Designing a minibinder against a Streptomyces peptidase inhibitor

An exposed β-strand poses a chemical problem for a binder. Its backbone offers hydrogen bonds to any strand that lines up with it, so specificity has to come from side chains, which must fit the neighboring aromatic and charged groups without prying the strands apart. Our target, a peptidase inhibitor from Streptomyces, presents such a site.

The target sequence: MRFGKGAALVVASLALTTGTLAGPAWSAPAGSNDNSQASVDGVDGVPARGDGGDCAYGRLCLYTQPNFKGTRFDLYVCNDYRLVQWNGAGSAWNNQTVGTAASFKNRLFTVIDTIPGREVNGTIHGFSSYNFAPVWYAYNC

The starting binder, of 81 residues: DDDDDTYIAYFKNKQNGGVTLYLMKKDDDGKTTYLTISNEDGKTKVTLSDSDDDDVKVSITLPKLTEAQMEALLKKLAKAI

Structures and binding changes alike are computed, reflecting a model's assessment of each interface, with nothing measured. At the start, the binder's first strand pairs with the target from I124 to S128. Each design is made from the best one so far, the incumbent, and compared with it.

We begin with N13→Y/N16→R/T47→S/L74→A. The binder's N13, on the first strand, grazes target S128 and S129, and helix residue L74 rests on target T123, while N16 and T47 have no lasting contacts. In this variant, predicted recognition of the target is far poorer. The model cannot place the binder reliably. Tyrosine may crowd the strand's end, but any of the four replacements could contribute.

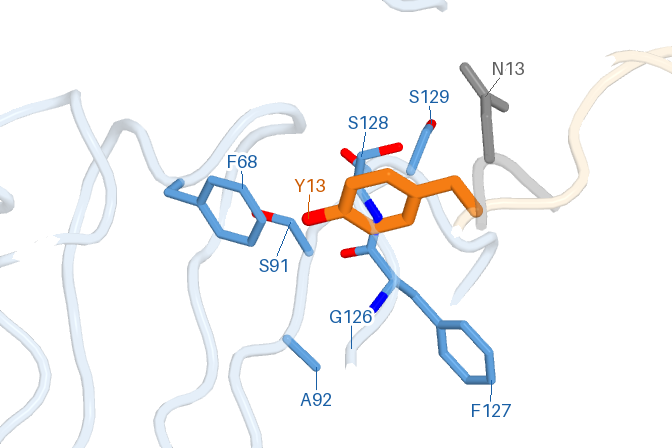
N13→Y, overlaid on the earlier pose near target S128 and S129, with the old side chain gray, the new one orange and target residues blue. The close-ups each come from a single predicted structure, whose polar contacts are dashed; the text goes by what most predictions agree on, which may be fewer bonds.

Next comes F11→L, on the first strand, where phenylalanine lies against target F68, W93, H125 and G126. With this replacement on the binder, predicted binding goes up, and the design becomes the incumbent. Leucine keeps all those contacts except H125. The pose shifts, adding hydrogen bonds from binder Y10 to target G126 and from binder N13 to target S128, though binder M24 leaves target W93. A smaller hydrophobic group probably lets the strands pair more closely.

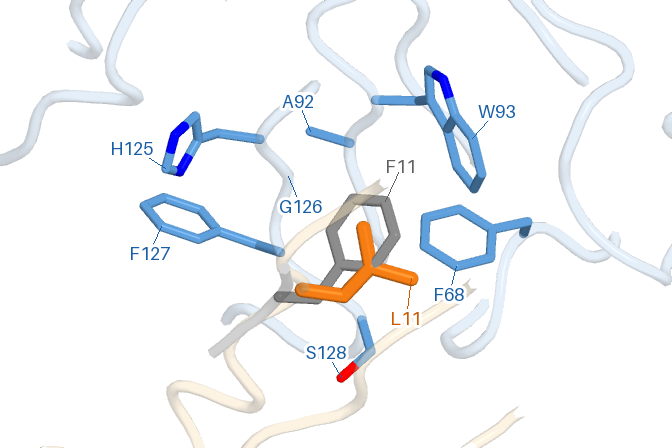
F11→L beside target F68, W93, H125 and G126.

In A9→M/Q15→D, the original alanine touches target W93 and I124, and the loop glutamine touches target S129. Against the target, the pair makes for an essentially unchanged binder in the prediction, so the incumbent stays. Methionine keeps alanine's partners and aspartate hydrogen-bonds to S129, but binder L11 and Y22 lose W93. Gains and losses may cancel.

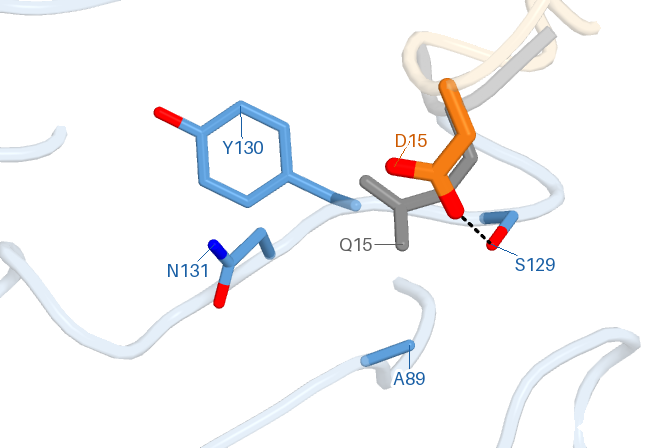
Q15→D near target S129 and Y130.

Y10→M/K12→L alters two residues whose backbones pair with the target: Y10 with I124 and G126, and K12 with G126 and S128. Y10 also leans on target H125. Modelled recognition remains intact, and the incumbent stands. Despite a different pose, the backbone pairing survives, with methionine on H125 and leucine on target F127. These positions seem to contribute mainly through their backbones.

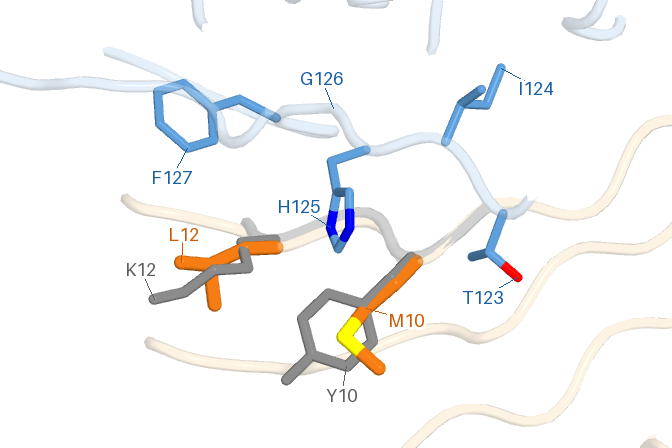
Y10→M and K12→L along target I124 to F127.

Now take L74→K/I81→V. The binder's helix leucine contacts target T123, and its terminal isoleucine has no steady partner. Predicted binding rises, and both replacements are carried forward. Lysine still touches T123 and adds a salt bridge to target E119, while binder A78 reaches target N121 and binder M24 reaches target D51. Valine makes no steady contact, so the charge pair is the likelier cause, though it is not tested alone.

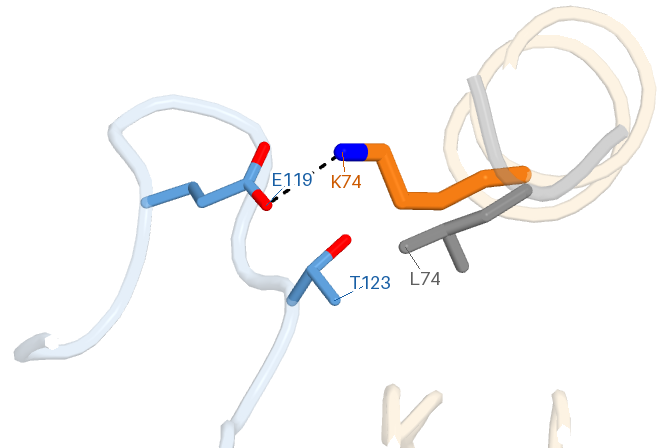
L74→K beside target E119 and T123.

D2→L/N13→D changes a loop aspartate with no regular target contact and the asparagine that hydrogen-bonds with target S128. The result is a worse predicted binder, and it is set aside. In a different pose, leucine reaches target C55, W93, N95 and I124, while aspartate only brushes S128 and S129. The lost hydrogen bond may outweigh the new hydrophobic contacts.

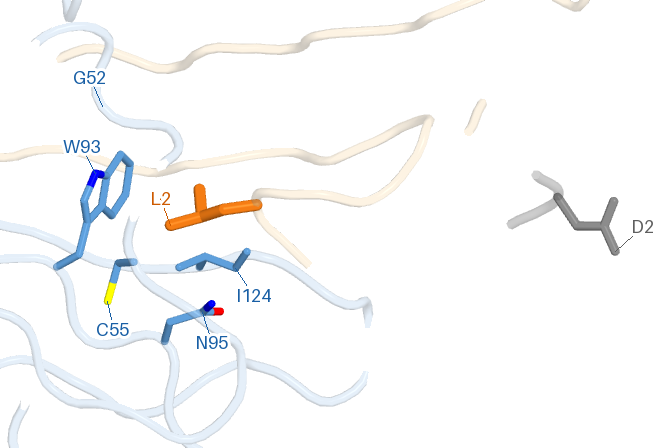
D2→L near target C55, W93, N95 and I124, with the old binder overlaid on the new pose.

L11→F restores the ring where the binder's leucine meets target F68, W93 and G126. In this variant, computed recognition is far poorer, so leucine stays. Phenylalanine regains target H125, while binder M24 loses target D51. These small contact changes hardly explain the size of the drop, but the direction again suggests that the ring is too bulky.

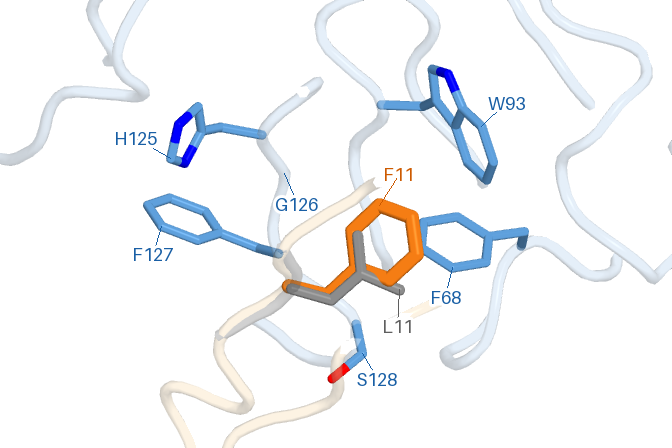
L11→F among target F68, W93, H125 and G126.

In I8→V/I60→V, binder I8 touches target T123 and pairs through its backbone with target I124, whereas I60, on the fifth strand, has no steady contact. Predicted binding is flat against the incumbent, which remains. V8 gives up T123 but keeps the backbone bond, and V60 finds no partner. Valine, β-branched like isoleucine, generally suits a strand.

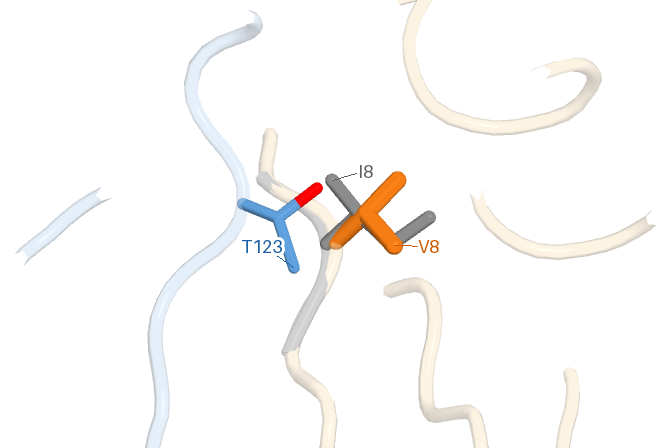
I8→V beside target T123, with the old binder overlaid on the new pose.

I8→V alone shortens that same side chain next to target T123. This makes for an unchanged binder by prediction, and it is not adopted. Again the bond to target I124 persists while the T123 contact goes, suggesting that the latter is dispensable.

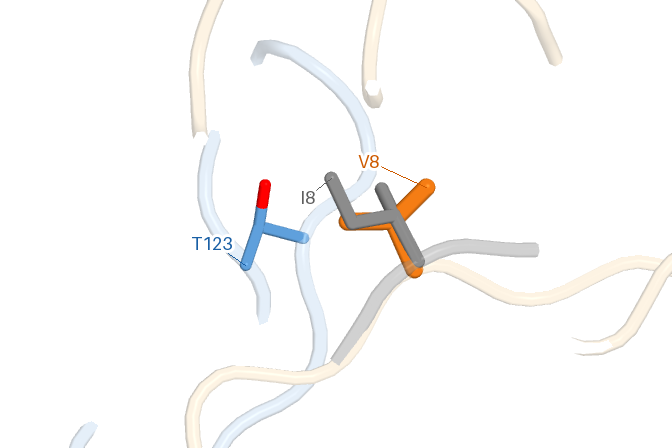
The single replacement I8→V near target T123, with the old binder overlaid on the new pose.

A9→W replaces the binder's methyl group facing target W93 and I124. Recognition of the target is predicted to be far poorer, and alanine is kept. Tryptophan additionally reaches target G52, but the pose shifts: binder Y7 leaves I124, and binder N13 and Y22 lose hydrogen bonds to target S128 and D51. A rigid indole probably wedges the surfaces apart where flexible methionine could adapt.

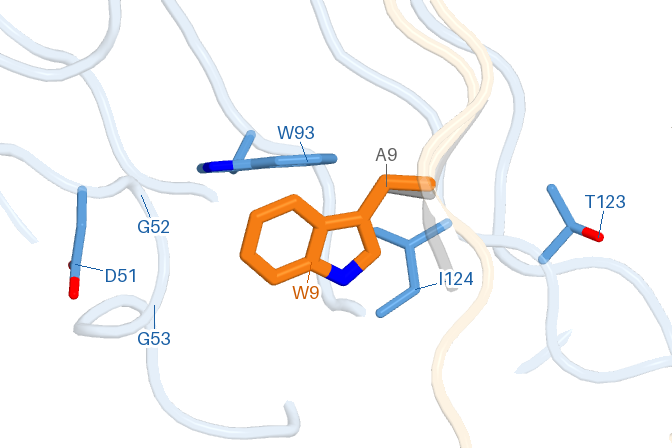
A9→W near target G52, W93 and I124.

Consider K12→Y/K14→L/K74→R/A78→F. Binder K12 pairs with the target strand and touches F127. Loop residue K14 forms a salt bridge with target D113, lies against F127 and Y130, and bonds to the S129 backbone. On the helix, K74 meets target E119 and T123, and A78 meets N121. Computed binding falls steeply, and the incumbent holds. No dependable pose emerges. Removing the charge opposite D113 is a plausible cause, as is the added aromatic bulk, but they cannot be separated.

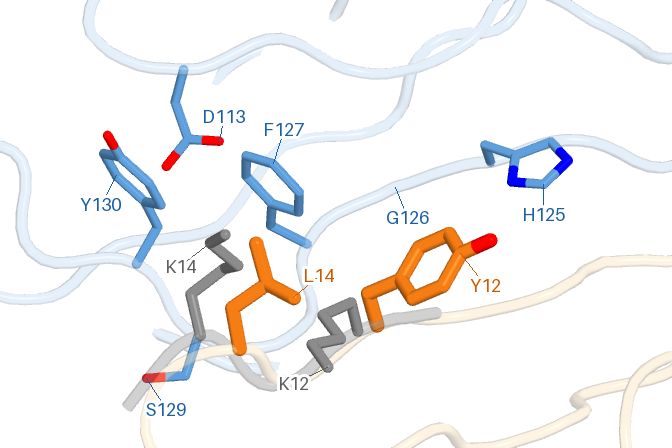
K12→Y and K14→L, overlaid on the earlier pose near target D113, F127 and Y130.

D2→L/Y7→I/I8→V/Y22→L revisits binder positions 2 and 8 and changes two tyrosines. D2 has no steady partner, and I8 contacts target T123 and I124. Y7 touches target G53, W93 and I124, while Y22, on the second strand, touches W93; they hydrogen-bond to the target backbone at G53 and D51, respectively. Together these make for a better predicted binder, the new incumbent. L2 touches target G122, V8 keeps its backbone bond, and I7 and L22 both meet W93, with L22 also reaching target P24. Compact aliphatic groups may fit around W93 well enough to offset the lost hydrogen bonds. Only I8→V has been isolated, and it was neutral.

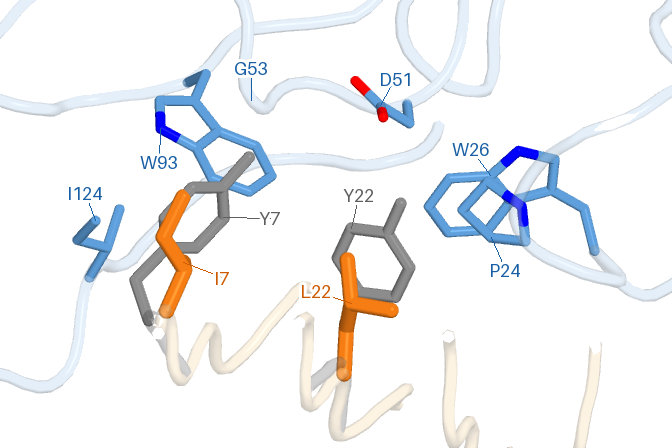
Y7→I and Y22→L around target P24 and W93, with the old binder overlaid on the new pose.

Y34→M changes a third-strand tyrosine that lies against target G23, P24 and D51 and hydrogen-bonds to D51. In this variant, modelled recognition is poorer, so tyrosine stays. Methionine scarcely reaches D51, probably because it supplies neither a broad ring nor a hydroxyl donor.

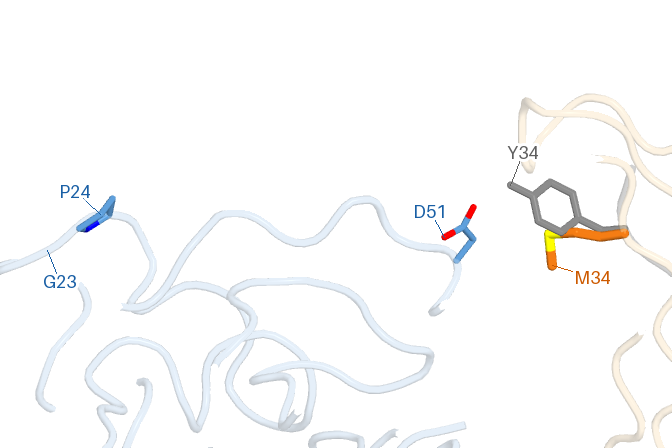
Y34→M beside target G23, P24 and D51.

In L11→F/M24→L, the binder's leucine starts against target W26, F68, W93 and G126, and its second-strand methionine against target D51, G53 and W93. Predicted binding goes down, and neither replacement is kept. Phenylalanine trades W26 for target H125 and S128, while L24 retains only W93. The earlier results implicate the ring, though the shorter reach at position 24 may contribute.

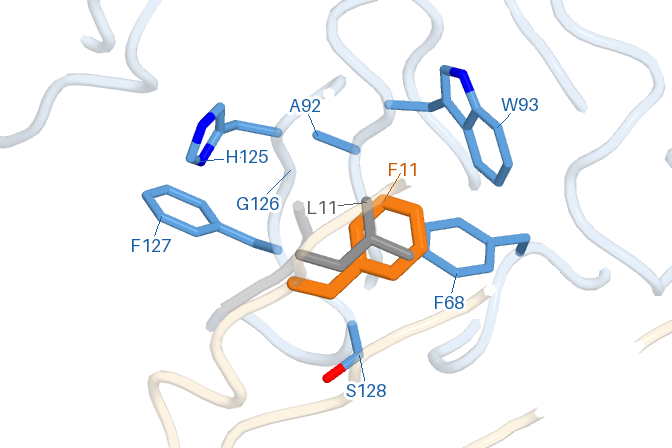
L11→F beside target F68, W93, H125 and S128.

K57→W alters a fifth-strand binder residue with no consistent target contact. It makes for about the same binder in the prediction, leaving the incumbent in place. Tryptophan finds no steady partner either, so its extra surface presumably goes unused.

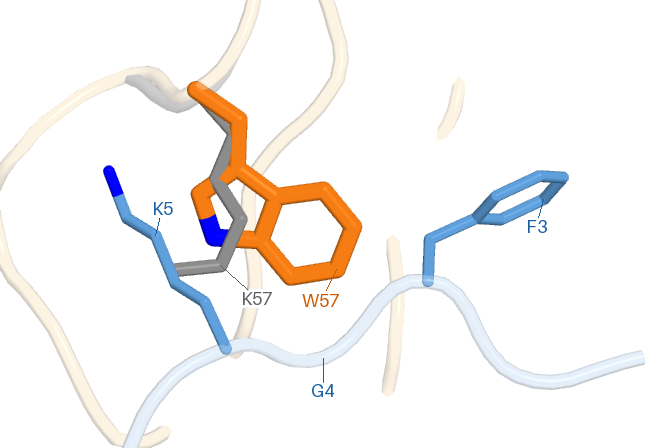
K57→W with target F3, G4 and K5, the old binder overlaid on the new pose.

N13→Q lengthens the binder residue that hydrogen-bonds with target S128 by one methylene. Predicted recognition is far poorer, and asparagine stays. The model no longer settles on a trustworthy placement. Since the amide is preserved, geometry probably matters here. The tyrosine and aspartate designs also fared badly, although both carried other replacements.

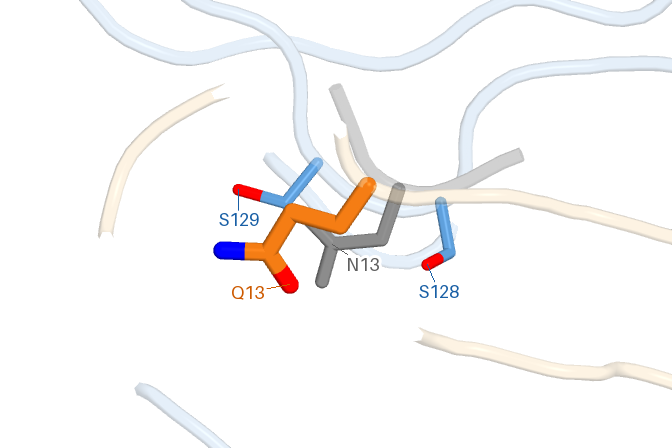
N13→Q near target S128 and S129.

The best design overall carries D2→L/Y7→I/I8→V/F11→L/Y22→L/L74→K/I81→V. Its interface is confidently modelled, and it is predicted to bind far better than the start.

Its sequence: DLDDDTIVAYLKNKQNGGVTLLLMKKDDDGKTTYLTISNEDGKTKVTLSDSDDDDVKVSITLPKLTEAQMEALKKKLAKAV

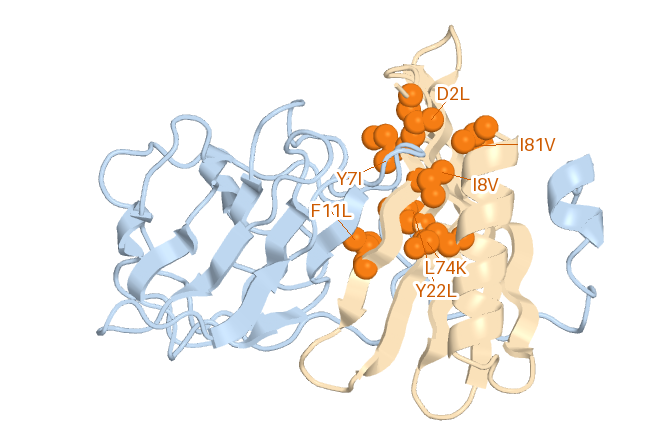
The final complex, with the target pale blue, the binder pale orange and side chains that differ from the start as orange spheres.

The predictions favor a binder whose positions 8, 10, 12 and 14 pair through their backbones with target I124 to S129, with some side-chain freedom at 8, 10 and 12. Around target W93, they favor leucine at binder position 11, a small or flexible residue at 9 and, on joint evidence only, aliphatic groups at 7 and 22. Asparagine at 13 suits target S128, and tyrosine at 34 suits target P24 and D51. Lysines at 14 and 74 complement target D113 and E119, although neither is tested alone. The replacements to avoid are tryptophan at 9, phenylalanine at 11, methionine at 34 and departures from asparagine at 13, even to glutamine.